Side-chain changes in a nanobody against a Microbacterium cupin protein

The starting design is a 119-residue nanobody that sits against strands and loops of its target, an (S)-ureidoglycine aminohydrolase cupin domain-containing protein from Microbacterium. Its CDR3 loop supplies much of the contact, joined by CDR1, CDR2 and the framework.

Target: MTAPVRPVHLPGPAALPLGPATVRADALTEGFREAEREDHLDLLNGLEVGVWEGTAGRFPARRDGYSEVCQILGGRATLHTDGGEPVELRAGDTIVMPTGWSGRWELHEPLRKLYVIVHDRRSPRGESSEVP

Starting nanobody: QVQLQESGGGLVQAGGSLRLSCAASGFTISDHIMGWYRQAPGKEREFVAAISKDGNTQYADSVKGRFTISRDNAKNTVYLQMNSLKPEDTAVYYCAAYIRVDGQREFYWGQGTQVTVSS

Backbone model:
Amino acid sequence: MTAPVRPVHLPGPAALPLGPATVRADALTEGFREAEREDHLDLLNGLEVGVWEGTAGRFPARRDGYSEVCQILGGRATLHTDGGEPVELRAGDTIVMPTGWSGRWELHEPLRKLYVIVHDRRSPRGESSEVP
Amino acid sequence: QVQLQESGGGLVQAGGSLRLSCAASGFTISDHIMGWYRQAPGKEREFVAAISKDGNTQYADSVKGRFTISRDNAKNTVYLQMNSLKPEDTAVYYCAAYIRVDGQREFYWGQGTQVTVSS
């Protein structure tokens, strides 16, 4: 008899504790820090769910090989799409960054989001490691 | 810098076994999900097996019961034990690291090792 498949429960994601805050190397704002927790990660089926937060600041972003759904739980931001129009975001908003999106986030205050990542069904793309 | 180096591929008869190794450097494998993917000629790269940070494993249905992923954290090395090999397992096998860097999800790949299963 196999063990039952269990749901993953995020009770009150706006208040869930996150991992340690770290400095983001590619940030455009000095001292920008971010933190997250990874609640569900299933590479076989290409699904990730978690909670992320960042301090006020700007950083580049792209979604190469995956789409991301973000539910804004607190804070305000402007999402800048390369070659497109910006989108203003606040708590209660949902935004989807489809595969291939690139741009940058501009957080006007500390911001927390629930995220759902769906990887492209096919082979994931990425960098080959260097061989000496 | 992240480096992954596969070894252990080769030519084997159907029903035989091979053990692939993947030596990692530039990061600690126990901090990340490690995996194996494969690509046959003319096909897309497909998932074979993964081992989580906590040591939990996942397998593609086509290899369950025949392949085993494992790791040796002291040697920073991931393995794929392949038993009961079939001609359909013929492919280039890639070690993969799934690394979360600055909020980006990136796959890092080795150069691959050829496995050829003759009938």

CDR3 reaches the target's acidic Glu36, Glu38 and Glu48, while framework aromatics rest against target Leu44 and Pro124. Numbering is sequential along each chain, not an antibody scheme. Every structure here, and every gain, loss or tie in binding, is computed rather than measured. Each round alters the baseline, the best design so far.

In round 1, binder Tyr98 lies against target Leu41 and Leu43 and hydrogen-bonds to Glu48 and His119. Does the Tyr98→Ala variant bind more strongly?

Prediction: No, it appears to bind more weakly. Alanine only grazes the site and the pose shifts, probably because a methyl group can neither fill the space nor form those bonds.

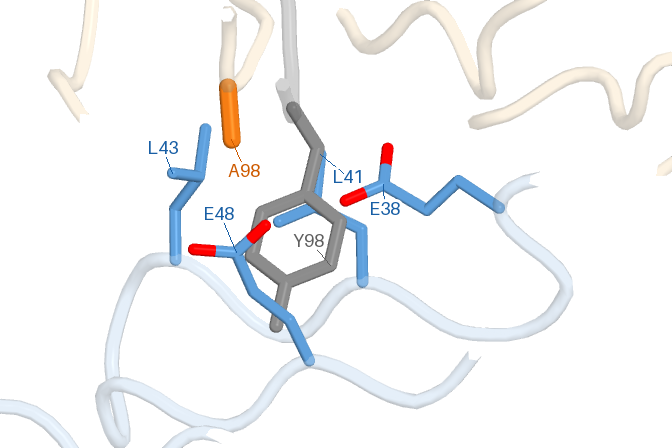
Tyr98→Ala (old side chain gray, new orange), with the old binder overlaid on the new pose and target Glu38, Leu41, Leu43 and Glu48 in blue. Here and below, any dashes link polar atoms that lie close in one sampled model; the text follows the consensus of the predictions, so the two can differ.

Round 2 pairs the same position with binder Tyr108, which brushes target Glu127. Does Tyr98→Phe + Tyr108→Glu weaken the interaction?

Prediction: Yes, it weakens. Phe98 still touches target Glu48 and His119 without hydrogen-bonding, and binder Glu108 finds no steady partner. The missing hydroxyl at 98 is a plausible cause, though neither change is isolated.

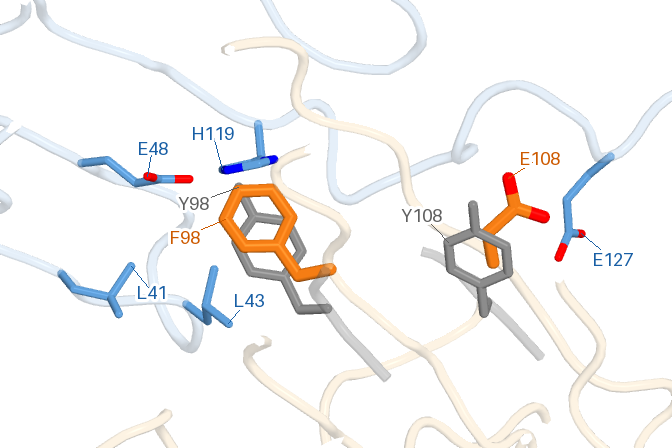
Tyr98→Phe + Tyr108→Glu, with target Glu48, His119 and Glu127.

In round 3, binder Asp102 lies along target Arg24 and Ala25, near Asp26 and Glu34. Does Asp102→Asn hurt or help binding?

Prediction: It helps, and Asn102 joins the baseline. The amide keeps the hydrogen bond to target Ala25's backbone and adds one to Asp26's. Removing a negative charge beside acidic residues likely eases repulsion.

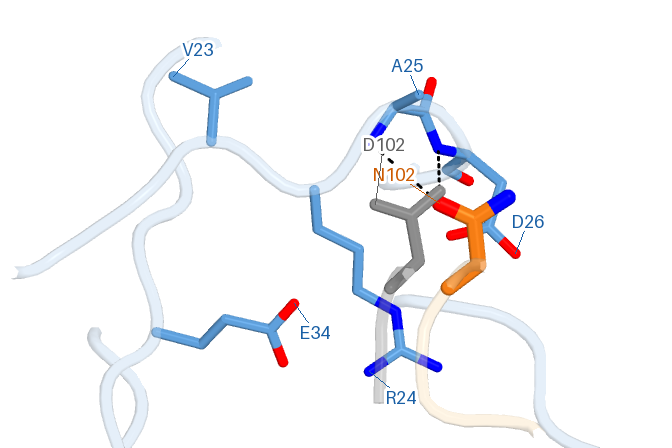
Asp102→Asn, with target Arg24, Ala25, Asp26 and Glu34.

In round 4, binder Ser52 in CDR2 has no lasting contact, while Arg100 in CDR3 forms salt bridges with target Glu36 and Glu38. Does Ser52→Leu + Arg100→Lys bring stronger binding?

Prediction: Yes, stronger binding results, and both changes carry forward. Leucine meets target Leu41 and lysine keeps both bridges, although binder Lys53 loses its own. Added hydrophobic contact may explain the gain, but the credit belongs to the pair.

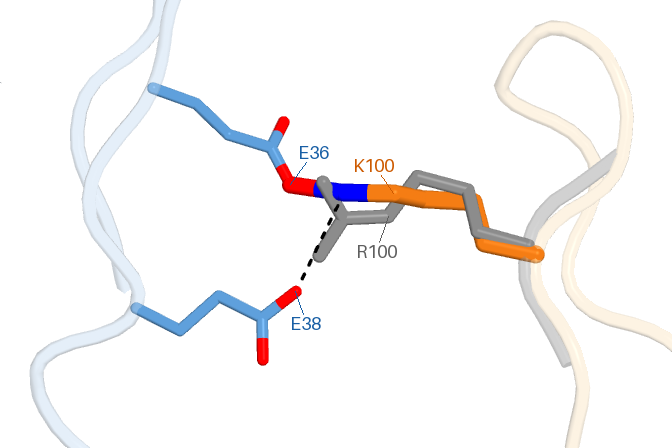
Arg100→Lys, with target Glu36 and Glu38.

In round 5, binder Arg105 forms a salt bridge with target Glu48, hydrogen-bonds to Tyr115 and leans on Tyr66 and Ile117. What is the effect of Arg105→His?

Prediction: Very unfavourable, as binding suffers badly. Histidine keeps the packing, but the bridge becomes a hydrogen bond and the link to target Tyr115 disappears. Arginine's reach and charge both seem important.

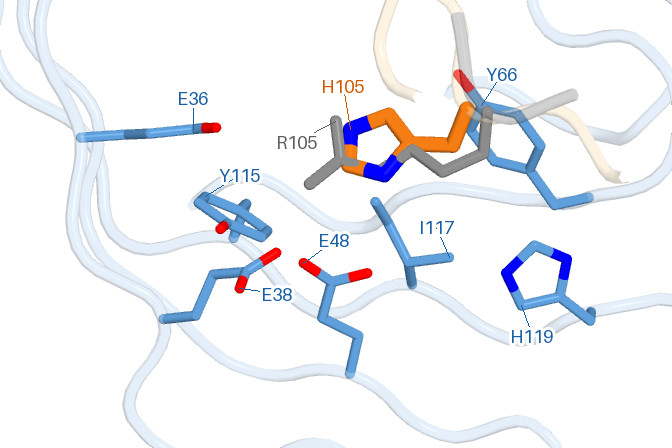
Arg105→His, with target Glu48, Tyr66, Tyr115 and Ile117.

In round 6, the backbone of binder Gly103 hydrogen-bonds to target Tyr66. Does Gly103→Pro affect binding?

Prediction: It seems to, with binding weakening sharply. Proline touches target Phe59 instead, and its neighbours lose bonds to target Ala25 and Asp64. Its rigid ring, lacking a backbone NH, probably distorts the loop.

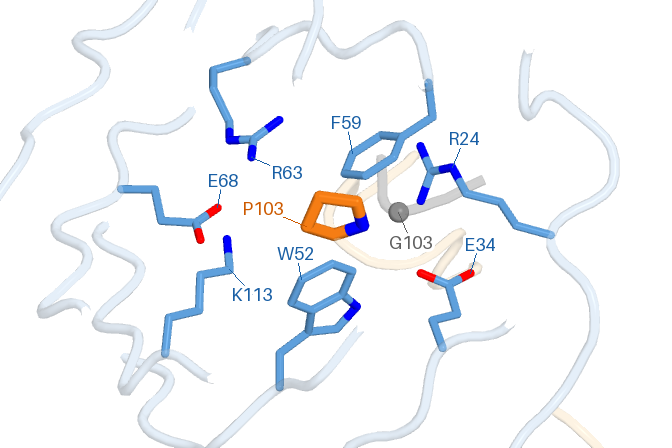
Gly103→Pro, with target Arg24, Phe59 and Arg63.

In round 7, binder Glu106 has a salt bridge to target Arg62. Does the Glu106→Lys variant bind more strongly?

Prediction: No, it appears comparable, so Glu106 stays. Lysine makes no stable contact, while binder Lys53 regains target Glu38. The lost bridge may matter little, or the regained one may offset it.

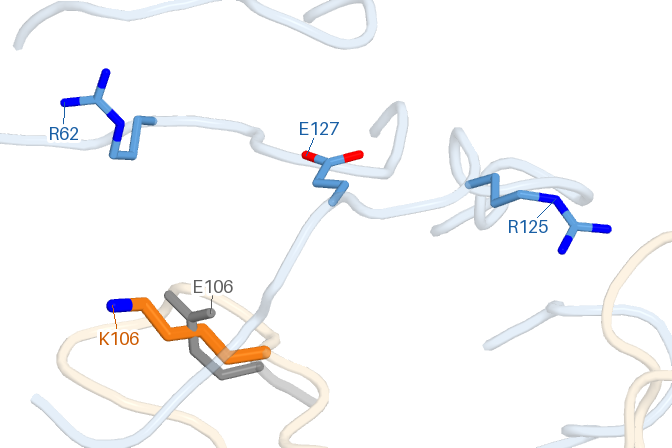
Glu106→Lys, with target Arg62, Arg125 and Glu127.

Round 8 returns to binder Tyr98, which touches target Leu43 and hydrogen-bonds to Glu48 and His119. Does Tyr98→Lys weaken the interaction?

Prediction: No, it is essentially unaffected, and the baseline keeps tyrosine. Lysine lies against target Leu43 and His119 and forms a salt bridge with Glu48. Unlike alanine or phenylalanine, it offers both length and a polar tip, which may be what this position needs.

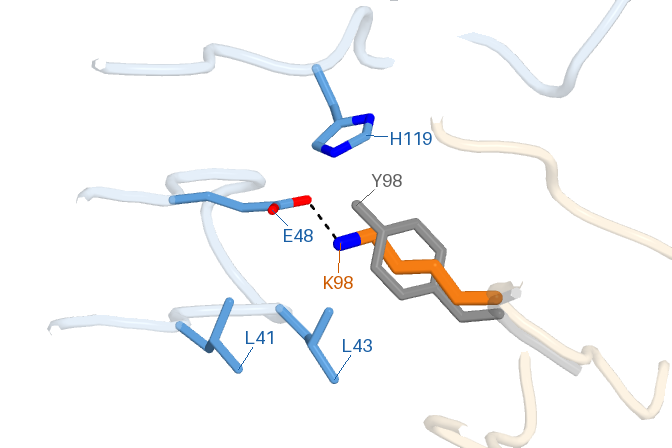
Tyr98→Lys, with target Leu43, Glu48 and His119.

Round 9 revisits binder Gly103 and its backbone bond to target Tyr66. Does Gly103→Val bring stronger binding than the baseline's?

Prediction: No, binding weakens greatly. Valine presses against target Glu34 and Glu36, the Tyr66 bond goes, and binder Gln104 lets go of target Asp64. Together with proline, this suggests that the loop relies on glycine's smallness or flexibility.

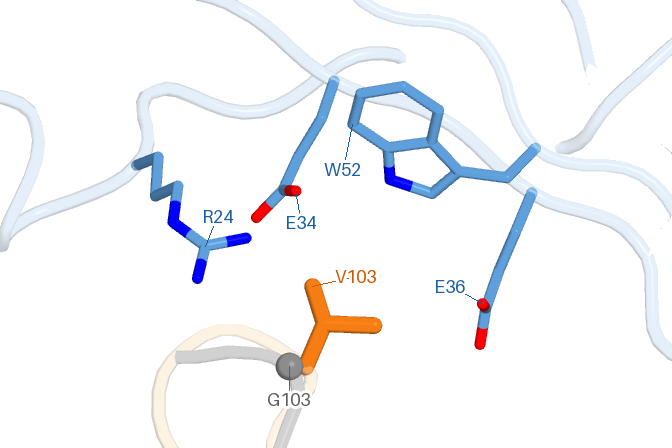
Gly103→Val, with target Arg24, Glu34 and Glu36.

In round 10, binder Gln58 in CDR2 hydrogen-bonds to the backbone of target Leu41 and Leu43. Does Gln58→Leu hurt or help?

Prediction: It hurts binding. Leucine only skims target Leu41. Although these target residues are hydrophobic, the position apparently faces their polar backbone, which a hydrocarbon side chain cannot satisfy.

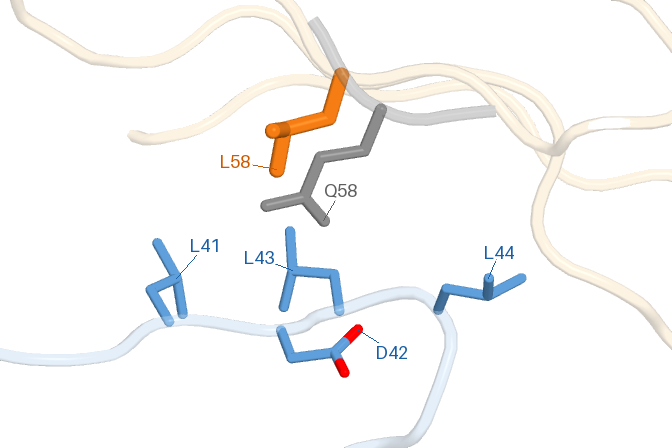
Gln58→Leu, with target Leu41, Asp42 and Leu43.

Round 11 changes that glutamine along with binder Gln104, which nestles against target Arg62, Asp64 and Tyr66. What is the effect of Gln58→Glu + Gln104→Ser?

Prediction: Strongly unfavourable, with much poorer binding. Glutamate sits near target Asp42, and serine scarcely reaches Arg62 and Tyr66. Charge repulsion and lost packing could both contribute.

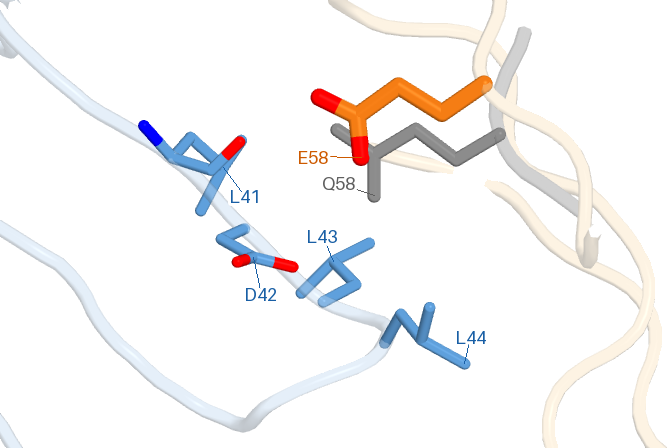
Gln58→Glu, with target Leu41, Asp42 and Leu43.

In round 12, binder Phe107 rests on target Pro124 and shares a backbone hydrogen bond with Glu127. Does Phe107→Gln affect binding?

Prediction: It seems to, and the loss is large. Glutamine holds no steady contact, and binder Leu4 and Trp109 lose backbone bonds to the same target stretch. The aromatic ring probably helps hold that tail in place.

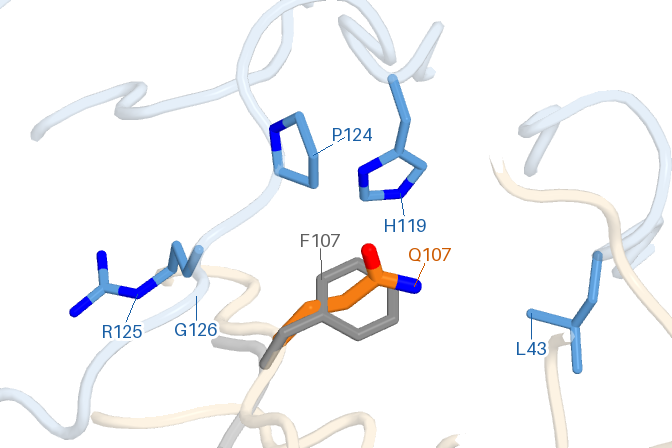
Phe107→Gln, with target Leu43, His119 and Pro124.

In round 13, binder Asn102 hydrogen-bonds to target Arg24 and Ala25 and touches Asp26. Does the Asn102→His variant bind more strongly?

Prediction: No, it appears to bind more weakly. Histidine still touches target Ala25 but loses the hydrogen bond, and nearby links to target Asp64 and Tyr66 go too. The bulkier ring may nudge CDR3 out of position.

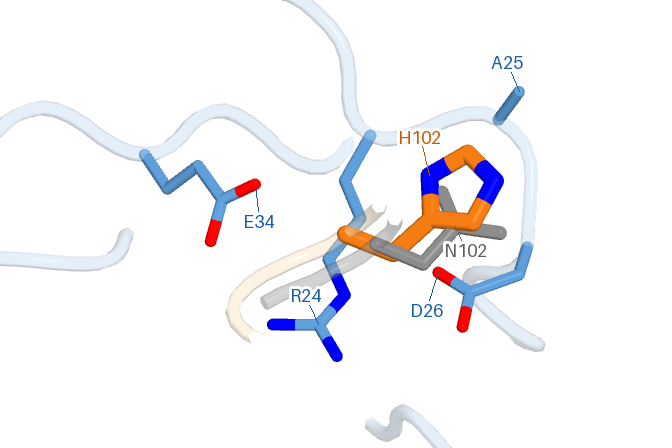
Asn102→His, with target Arg24, Ala25 and Asp26.

In round 14, binder Leu52 sits against target Leu41. Does Leu52→Tyr weaken the interaction?

Prediction: No, the interaction tightens, and Tyr52 enters the baseline. Tyrosine keeps that contact and adds a hydrogen bond to target Leu43's backbone, while binder Gln58 switches to target Asp42 and Leu44. A ring with a hydroxyl seems to suit this mix of greasy side chains and accessible backbone.

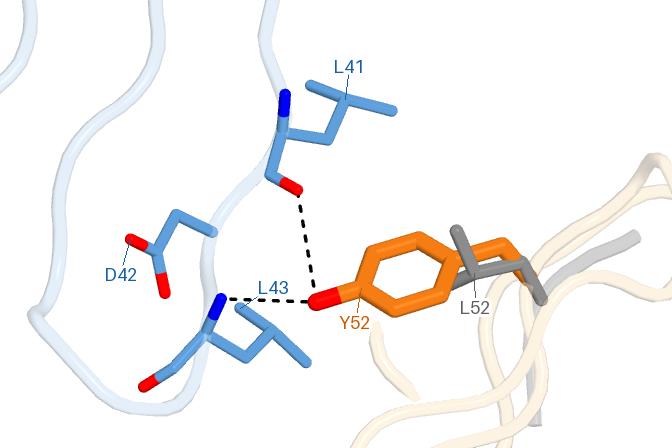
Leu52→Tyr, with target Leu41, Asp42 and Leu43.

In round 15, binder Asn56 in CDR2 has no regular partner on the target. Does Asn56→Ser hurt or help binding?

Prediction: Neither, and Asn56 remains. Serine finds no partner either, so the swap presumably leaves the interface alone.

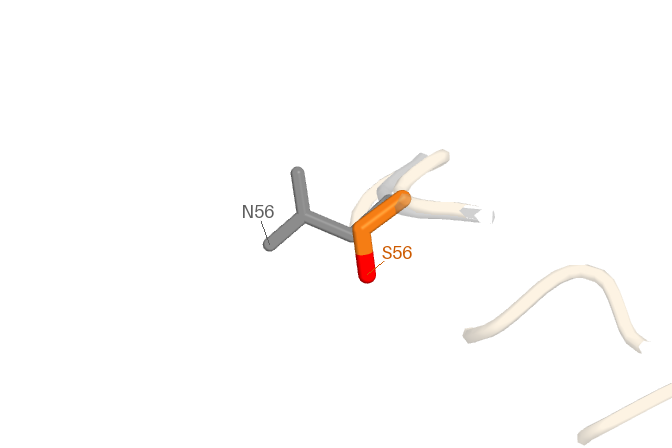
Asn56→Ser, with no target residue close enough to draw.

In round 16, binder Tyr52 engages target Leu41 and Leu43, and binder Gln58 bonds to target Asp42 and Leu44. Does Tyr52→Ile + Gln58→Trp bring stronger binding?

Prediction: No, binding falls steeply. Neither new residue keeps hold of the target, and the pose shifts. Lost hydrogen bonds and tryptophan's bulk are possible causes that this pairing cannot separate.

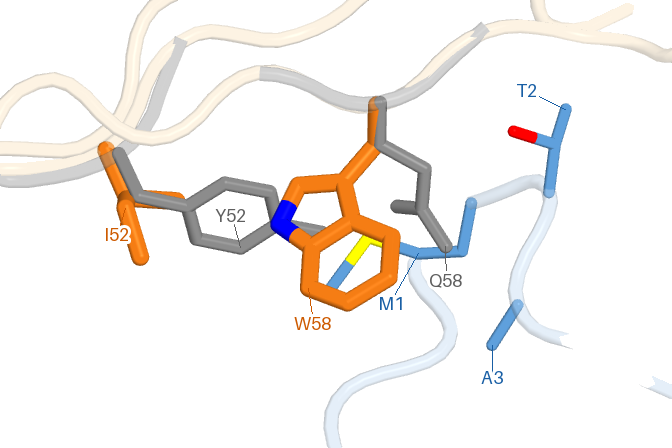
Tyr52→Ile + Gln58→Trp, with the old binder overlaid on the new pose and target Met1, Thr2 and Ala3 drawn.

In round 17, binder Gln104 touches target Arg62 and Tyr66 and bonds to Asp64's backbone. What is the effect of Gln104→Glu?

Prediction: Neutral, with binding about unchanged, so Gln104 stays. Glutamate gains a salt bridge to target Arg63 and hydrogen bonds to Tyr66 and Arg62's backbone. It also leaves target Asp64, and binder Gly103 loses its bond, so the trades may cancel.

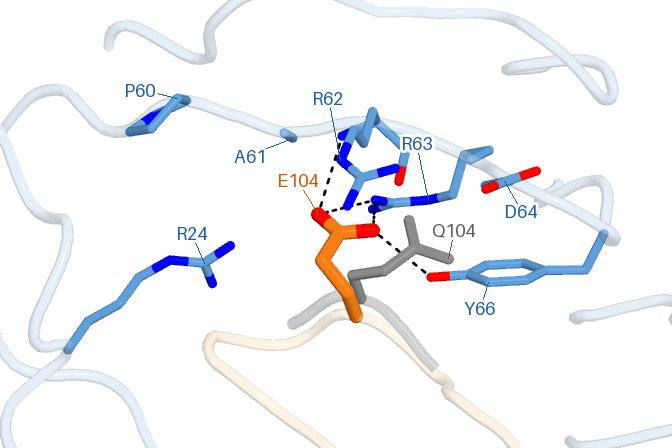
Gln104→Glu, with target Arg62, Arg63, Asp64 and Tyr66.

The best design overall is the round 14 variant, carrying Ser52→Tyr + Arg100→Lys + Asp102→Asn relative to the start. It is predicted to bind far better than the starting nanobody, with a confidently modelled interface.

Final nanobody: QVQLQESGGGLVQAGGSLRLSCAASGFTISDHIMGWYRQAPGKEREFVAAIYKDGNTQYADSVKGRFTISRDNAKNTVYLQMNSLKPEDTAVYYCAAYIKVNGQREFYWGQGTQVTVSS

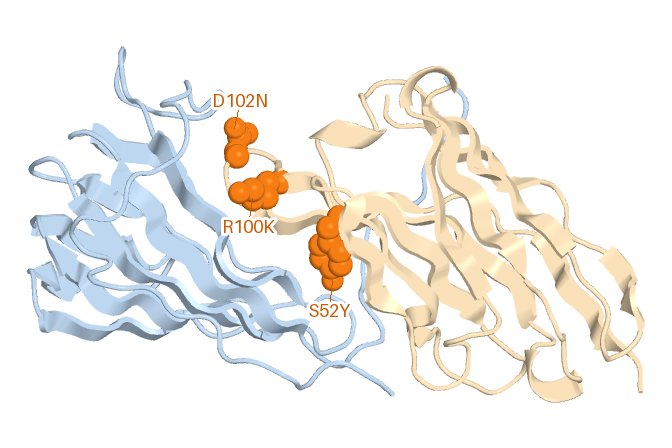
The final complex, with the target pale blue, the binder pale orange and side chains that differ from the start as orange spheres.

For this target, the predictions favour a CDR3 that meets acidic residues with positive or polar groups: arginine at 105, tyrosine or lysine at 98, a positive charge at 100 and a neutral amide at 102. They also favour glycine at 103 and phenylalanine at 107, against target Pro124. In CDR2, tyrosine at 52 and glutamine at 58 supply packing and hydrogen bonds along target Leu41 to Leu44. Binder positions 56, 104 and 106 each tolerate the single change tried there.

The changes to avoid, on these predictions, are proline or valine at 103, histidine at 102 or 105, an acid at 102, glutamine at 107, and side chains that cannot hydrogen-bond at 58 or 98.